The target is a Vibrio sulfate adenylyltransferase: MLCTLALKPAMSLHFSKSDIPVLVDKIKQHFGEKAHRRALDWITLVKESKDLPSEQQIVRVNDFFNQLRFIPDEKLWGQRDYWASIAEFIGAGGGDCEDFTLAKFYTLVYLGVAPKDMKLVYVNAVNYQEAHMVLAYFGSNTQGGTTRKTQEPLILDNLDKTIKKASQRPDLEPIYSFDTEEIWLTKQIGQGNRIGNATTIKPWVQVIKNTTEMKINTPILQLDEM

The starting binder is a nanobody: QVQLVETGGGLVQAGGSLRLSCVASGGTERIIASGWFRQAPGKERDFVAGINFIIGKTYYQDSVKGRFTISRDNAKNTVYLQMNSLKPEDTAVYYCKALTGSERSPSLFEPVWGRGTLVTVSS

The two are predicted to dock like this:
Amino acid sequence: MLCTLALKPAMSLHFSKSDIPVLVDKIKQHFGEKAHRRALDWITLVKESKDLPSEQQIVRVNDFFNQLRFIPDEKLWGQRDYWASIAEFIGAGGGDCEDFTLAKFYTLVYLGVAPKDMKLVYVNAVNYQEAHMVLAYFGSNTQGGTTRKTQEPLILDNLDKTIKKASQRPDLEPIYSFDTEEIWLTKQIGQGNRIGNATTIKPWVQVIKNTTEMKINTPILQLDEM
Amino acid sequence: QVQLVETGGGLVQAGGSLRLSCVASGGTERIIASGWFRQAPGKERDFVAGINFIIGKTYYQDSVKGRFTISRDNAKNTVYLQMNSLKPEDTAVYYCKALTGSERSPSLFEPVWGRGTLVTVSS
């Protein structure tokens, strides 16, 4: 319990202004000049998006990260299910579906989207029968007593780059949803029962720790040199 | 590691029927979903049908809807593909695929393939 509390607030929520120059320098040191340019482009994305409504922020963030390369974790990191920090994803120039989803989540939290308005959704991509991850956005409007939990969420996905409502994605069959605190067994995206604490997801805990400590691991494949 | 073995393939005349079986054995992984794929000569392996093990929902490629039915028998650890009204275009090697998960982590779902069974539909 105490370790869970110590991890929950640290991740995306602790990207202070003073952290950004250090992060950019580490990306340059570990990955070189092309990665440095991507990091500067990310800063531009954030600056240009910070005052936009959340509904516009998700489009810009989705488009930005979906331009990065898709590479399976086994090829890029030598591990089948490595969850890269946003620094590692930007630095490497690519990753797999978890990496896209995590980077979008962290960037939107940094932009001011409440973590409770989003869920990371682990799905079966039905046409492939393979695990996939997407970001569900439930909206930011609380006026008039409207609960965002009952509205149909929008899906940010690297496989289908067009943002669509969950009902327009029958190819995505949800399994679990989670955020920084909780995990839900999910029968429909946006609907599910709490089944535990997000700290039971070991790679989630690890990527939160790596992000907080600004730890950057080195990939086994250098995408910028390909 | 879970292993998948397909049976039930063979030669059948157009308009006929076959039932494929996919028996899962071994391993400690939980199967979350399973499906059938097929590969015709010179073509990519294509999705045919899928079934969710938790909620029972089924999925079909458009070209097989109404002709093929996927089903499951939990007691036998078997997934079936009932193929009716077969056409020569259905000729392919049919593969069973399962999405498996760790007992301890919902984030570690890995695919497992069977070795395939040949279905030949003659004119």

The target site spans strands carrying Tyr122, Asn124, Gln129, Glu130 and Glu173 through Tyr176, with loops supplying Arg80, Asp81 and Val126 through Tyr128. Numbering is sequential along each chain, not by antibody convention.

All structures and outcomes here come from computation, not from experiments. Each variant mutates the current lead, the best nanobody so far.

## Position 35

Problem: Gly35 in CDR1 only grazes target Gln129. What does p.Gly35Leu do?

Solution: It is expected to hurt badly. No reliable complex emerges, perhaps because leucine needs room that glycine does not.

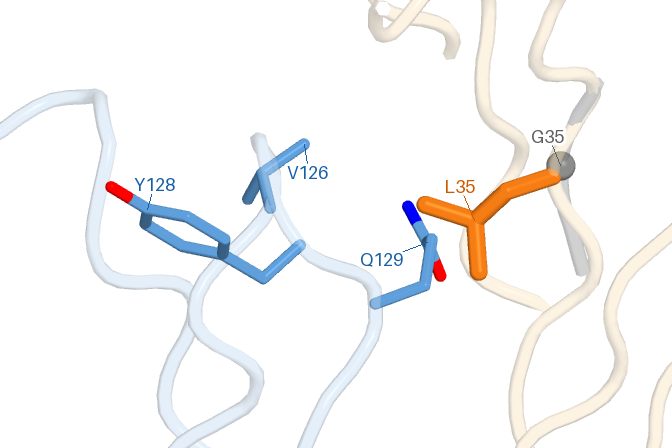
The p.Gly35Leu variant overlaid on the earlier pose, with the old residue gray, the new orange, and target Val126, Tyr128 and Gln129 blue. Here and below, any dashes link polar atoms that lie close in one sampled model; the description keeps to bonds found in a majority of the models.

## Positions 30 and 97

Problem: Arg30 in CDR1 has no stable contact. Lys97 in CDR3 hydrogen-bonds to the target's Tyr128 backbone, rests against Gln129 and forms a salt bridge with Glu130. How does p.Arg30Met with p.Lys97Leu fare?

Solution: The pair is expected to hurt greatly, leaving the binder's placement uncertain. Leucine cannot make lysine's polar bonds, though either mutation could be responsible.

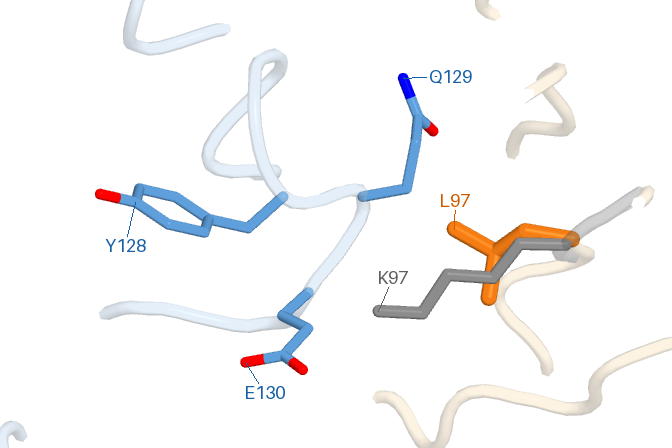
The p.Lys97Leu mutation overlaid on the earlier pose, beside target Tyr128, Gln129 and Glu130.

## Positions 50 and 57

Problem: In CDR2, Gly50 brushes target Gln129, and Lys57 brushes target Glu173. What about p.Gly50Lys with p.Lys57Arg?

Solution: This is expected to hurt severely, and no convincing pose is found. Crowding at position 50 is one possible cause.

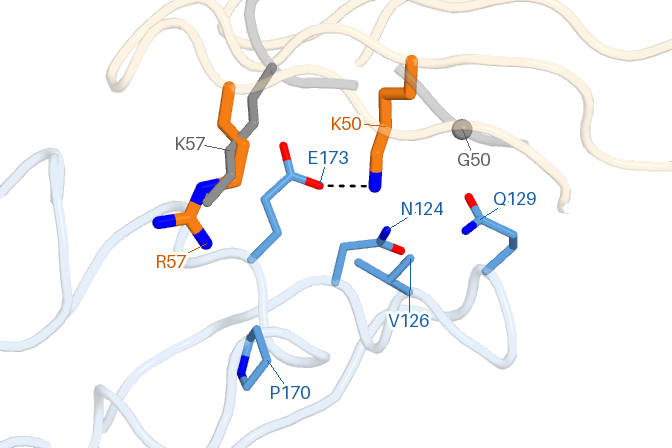
Mutations p.Gly50Lys and p.Lys57Arg with target Gln129 and Glu173.

## Position 33

Problem: Ala33 in CDR1 lightly touches target Asn124 and Gln129. What follows from p.Ala33Ser?

Solution: It is expected to help greatly, and the variant becomes the current lead. Serine hydrogen-bonds to both target residues, suggesting that a small hydroxyl suits these polar neighbors. Elsewhere, binder Ser107 gains a backbone hydrogen bond to target Tyr176.

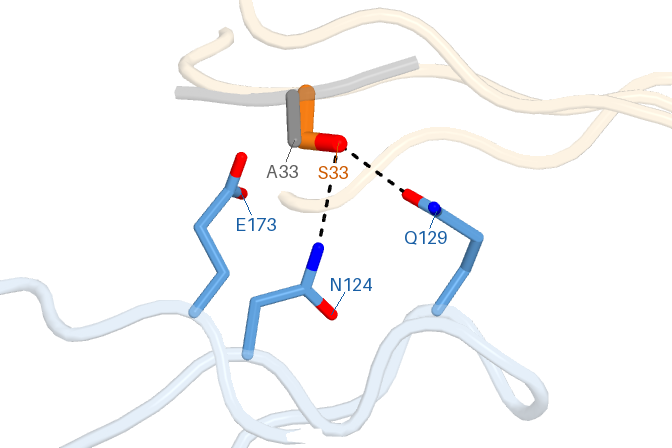
The p.Ala33Ser mutation with target Asn124 and Gln129.

## Positions 33 and 97

Problem: Ser33 holds those two bonds, while Lys97 engages target Tyr128 through Glu130. How does p.Ser33His with p.Lys97Arg compare?

Solution: Together they are expected to hurt badly, with no dependable pose. Both side chains grow, so retaining polarity and charge may not make up for a poorer fit.

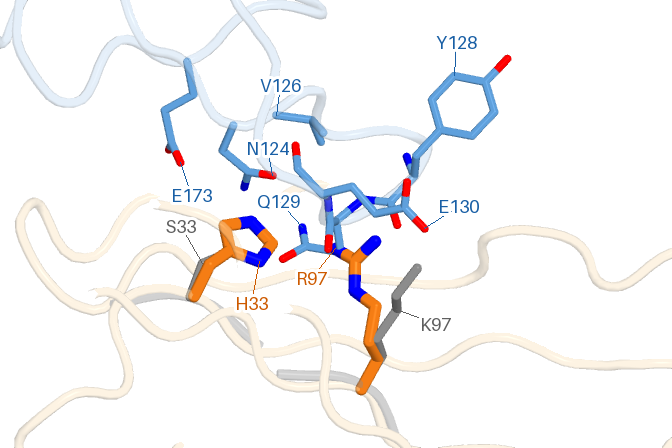
Mutations p.Ser33His and p.Lys97Arg overlaid on the earlier pose, near target Asn124, Gln129 and Glu130.

## Position 106

Problem: Pro106 in CDR3 has no lasting target contact in the current lead. What does p.Pro106Leu bring?

Solution: It is expected to hurt. Leucine meets target Tyr176 and Ile183 and makes a backbone hydrogen bond to Tyr176. However, binder Ser107 loses its own bond to that tyrosine and its contact with target Ile201, so the trade may cost more than it gains.

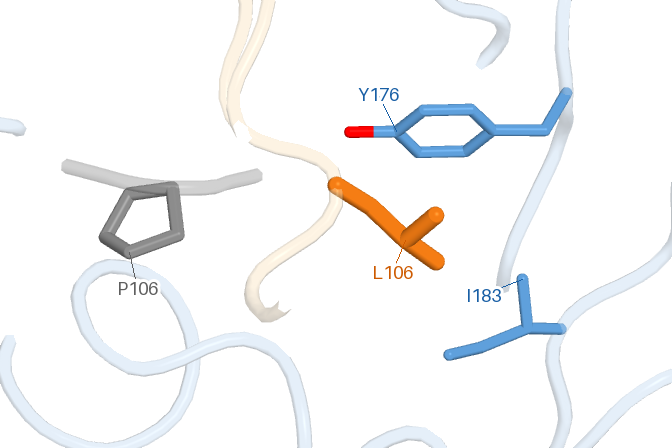
The p.Pro106Leu mutation near target Tyr176 and Ile183, with the old binder overlaid on the new pose.

## Positions 52 and 108

Problem: Asn52 in CDR2 touches and hydrogen-bonds to target Glu173. Leu108 in CDR3 lies against target Asp81, Tyr122 and Pro203. What of p.Asn52Ser with p.Leu108Glu?

Solution: The combination is expected to hurt greatly. Serine keeps the hydrogen bond, but Glu108 puts negative charge near target Asp81. Repulsion and lost packing are plausible causes, although this mutation is not tested alone.

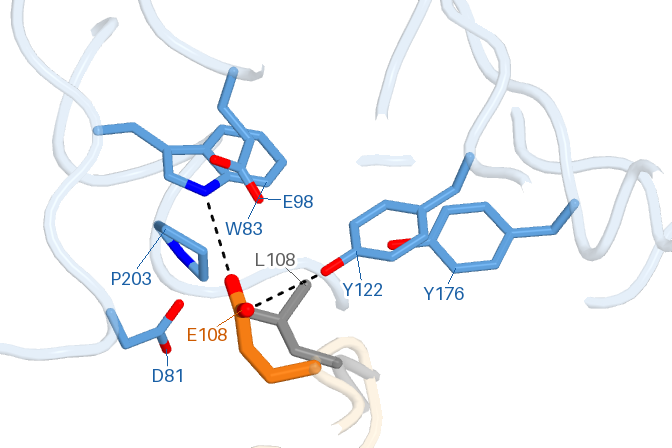
The p.Leu108Glu mutation with target Asp81, Tyr122 and Pro203.

## Positions 105 and 111

Problem: In CDR3, Ser105 hydrogen-bonds to target Asp81, and Pro111 rests on target Glu130. What happens with p.Ser105Asn and p.Pro111Thr?

Solution: They are expected to help, and both join the current lead. Thr111 keeps the Glu130 contact. Asn105 has no steady partner, but binder Ser107 now bonds to Asp81, and binder Pro106 meets target Tyr176. The loop may settle better, with neither mutation earning sole credit.

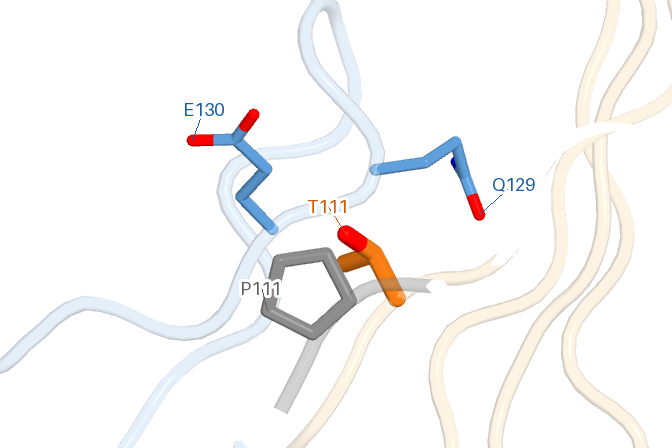
The p.Pro111Thr mutation with target Gln129 and Glu130.

## Position 99

Problem: Leu99 in CDR3 nestles against target Asn124, Glu130 and Ala131. How does p.Leu99Thr fare?

Solution: It is expected to hurt severely, and the complex cannot be modelled confidently. Threonine is probably too short or polar to fill leucine's space.

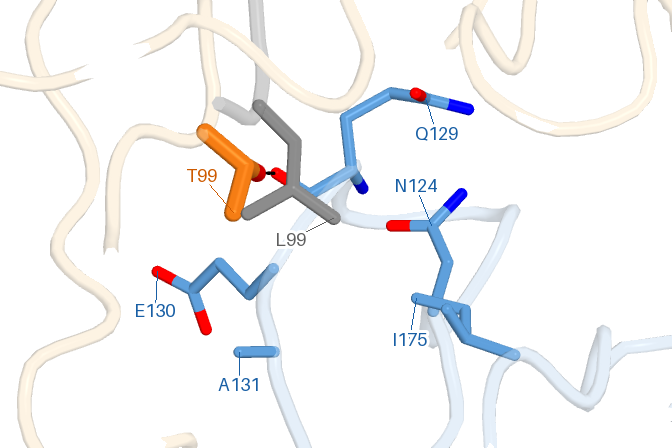
The p.Leu99Thr mutation with target Asn124, Glu130 and Ala131.

## Position 59

Problem: Tyr59 in CDR2 contacts target Val126 and hydrogen-bonds to target Glu173. What does p.Tyr59Val do?

Solution: Little change is expected, and the current lead stays. Valine keeps only the Val126 contact, suggesting that tyrosine's hydrogen bond is dispensable.

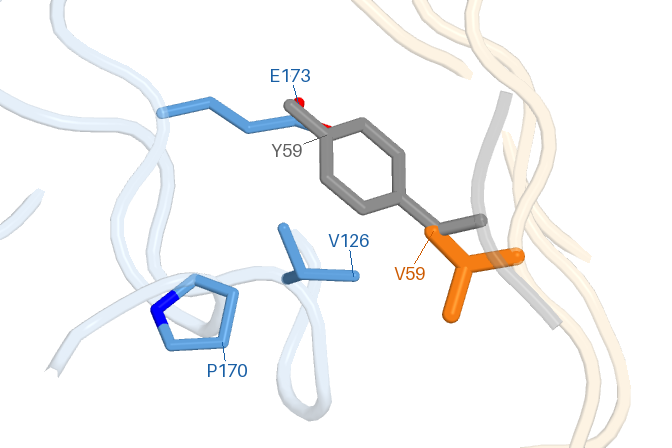
The p.Tyr59Val mutation with target Val126 and Glu173.

## Position 34

Problem: Ser34 in CDR1 skims target Gln129. What about p.Ser34Tyr?

Solution: It is expected to be roughly neutral and is not kept. Tyrosine also just skims Gln129, so its extra bulk seems to add little to the interface.

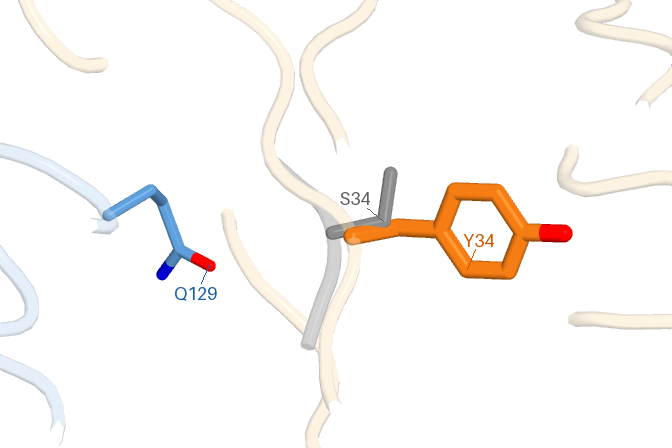
The p.Ser34Tyr mutation with target Gln129.

## Positions 52 and 109

Problem: Asn52 bonds to target Glu173, while Phe109 in CDR3 sits among target Tyr122, Ala131, Ile175 and Tyr176. How does p.Asn52Tyr with p.Phe109Leu compare?

Solution: The pair is expected to hurt badly, yielding no trustworthy pose. Leucine may underfill the hydrophobic patch, tyrosine may crowd Glu173, or both.

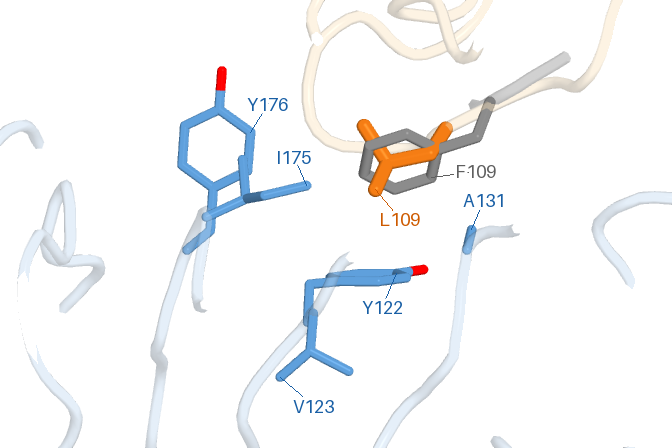
The p.Phe109Leu mutation with target Tyr122, Ala131, Ile175 and Tyr176.

## Positions 52 and 54

Problem: In CDR2, Asn52 bonds to target Glu173, while Ile54 lacks a consistent partner. What follows from p.Asn52Ser with p.Ile54Leu?

Solution: No real difference is expected, so neither is adopted here. Serine preserves the bond and leucine reaches target Ile175, a gain perhaps offset by binder Pro106 leaving target Tyr176.

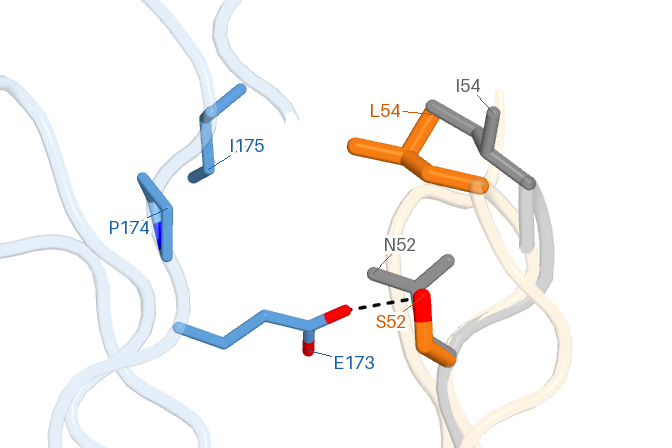
Mutations p.Asn52Ser and p.Ile54Leu with target Glu173 and Ile175.

## Positions 52 and 106

Problem: Asn52 bonds to target Glu173, and Pro106 leans on target Tyr176. What about p.Asn52Ser with p.Pro106Ile?

Solution: This variant is expected to help and becomes the current lead. Ser52 touches Glu173 without the hydrogen bond, while Ile106 spans target Tyr176, Ile183 and Ile201. Broader hydrophobic packing is a plausible reason, though neither mutation is isolated. Since leucine at 106 fares worse in an earlier lead, shape or loop context probably matters too.

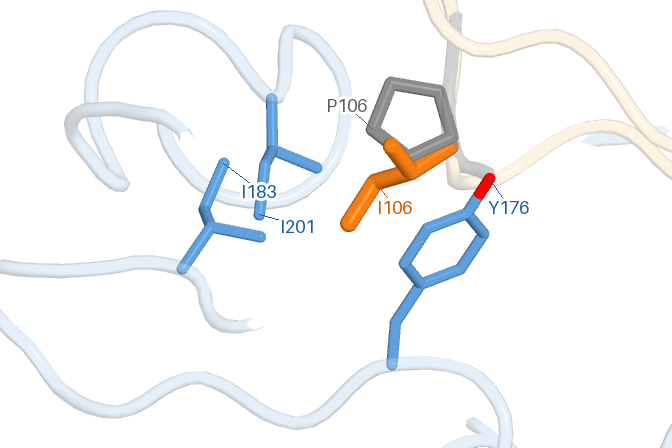
The p.Pro106Ile mutation with target Tyr176, Ile183 and Ile201.

## Positions 54 and 101

Problem: Ile54 now contacts target Ile175, while Gly101 in CDR3 has no regular contact. What do p.Ile54Leu and p.Gly101Gln do?

Solution: They are expected to change little and are left behind. Both new side chains only graze the target around Ile175, apparently offering no net gain.

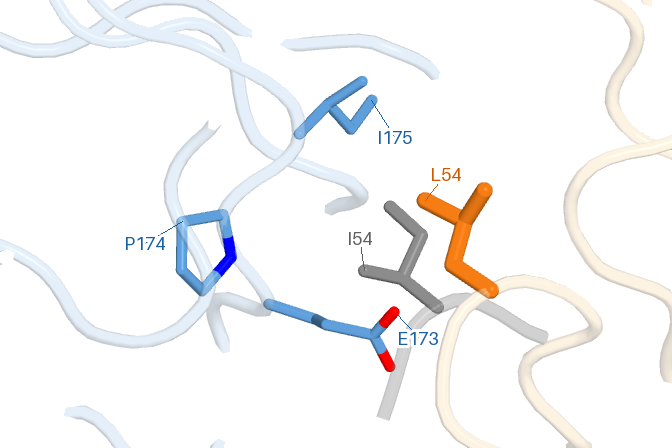
The p.Ile54Leu mutation with target Glu173, Pro174 and Ile175.

## Position 97

Problem: Lys97 bonds to the target's Tyr128 backbone, touches Gln129 and pairs with Glu130. How does p.Lys97His fare?

Solution: It is expected to hurt greatly. Histidine retains the Gln129 contact but loses both the hydrogen bond and the salt bridge, probably because it is shorter and mostly uncharged.

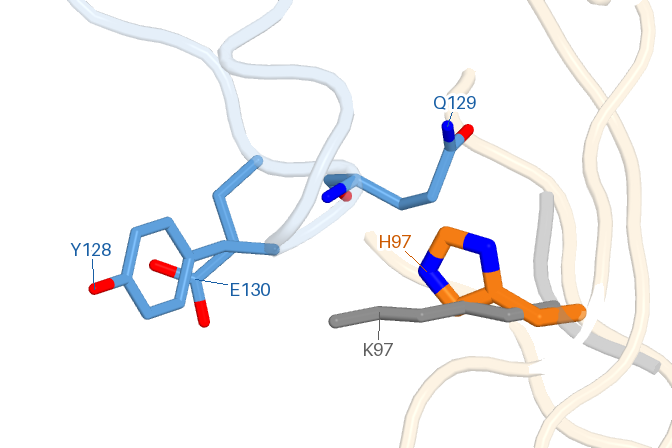
The p.Lys97His mutation with target Tyr128, Gln129 and Glu130.

## Position 54

Problem: Ile54 rests against target Ile175. What does p.Ile54Leu do alone?

Solution: It is expected to make little difference, and isoleucine stays. Leucine makes the same contact, so either hydrophobic shape seems acceptable.

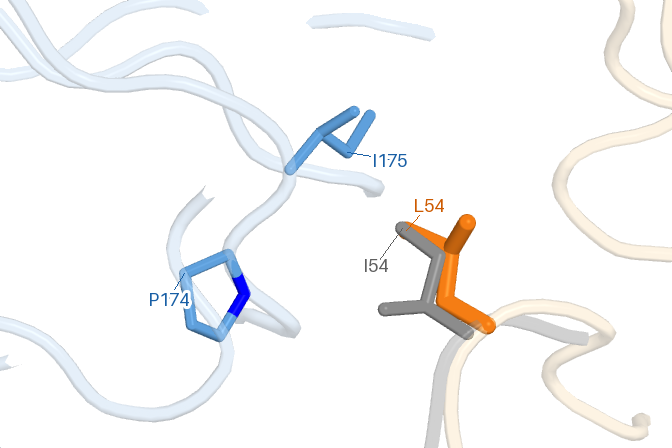
The p.Ile54Leu mutation with target Pro174 and Ile175.

## What the target wants

The best design carries p.Ala33Ser, p.Asn52Ser, p.Ser105Asn, p.Pro106Ile and p.Pro111Thr, and its predicted interface is far better than the starting one: QVQLVETGGGLVQAGGSLRLSCVASGGTERIISSGWFRQAPGKERDFVAGISFIIGKTYYQDSVKGRFTISRDNAKNTVYLQMNSLKPEDTAVYYCKALTGSERNISLFETVWGRGTLVTVSS

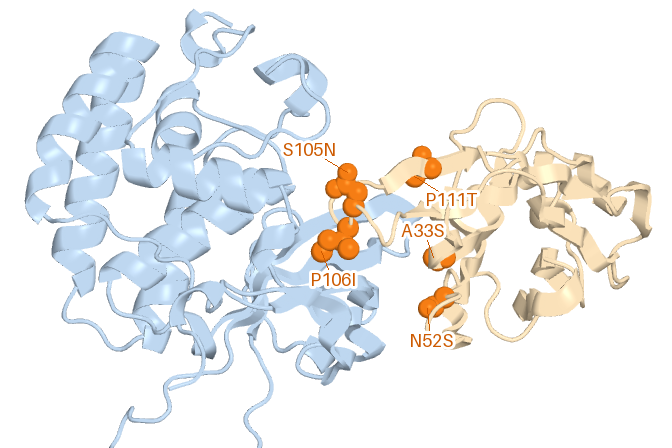
The final complex, with the target pale blue, the binder pale orange and mutated side chains as orange spheres.

The predictions favor a closely fitted polar center. A small serine at binder position 33 bonds to target Asn124 and Gln129, lysine at 97 reaches target Tyr128 and Glu130, and leucine at 99 fills the space alongside.

They also favor hydrophobic cover around target Tyr176 from binder Ile106 and Phe109, and an uncharged Leu108 beside target Asp81. That evidence comes from paired mutations, as does the support for binder Asn105 and Thr111. Binder positions 34, 54 and 59 tolerate the substitutions tried.

The models argue against bulk at binder position 35, and possibly at 33 and 50, against negative charge near target Asp81, and against giving up binder Lys97 or shortening Leu99.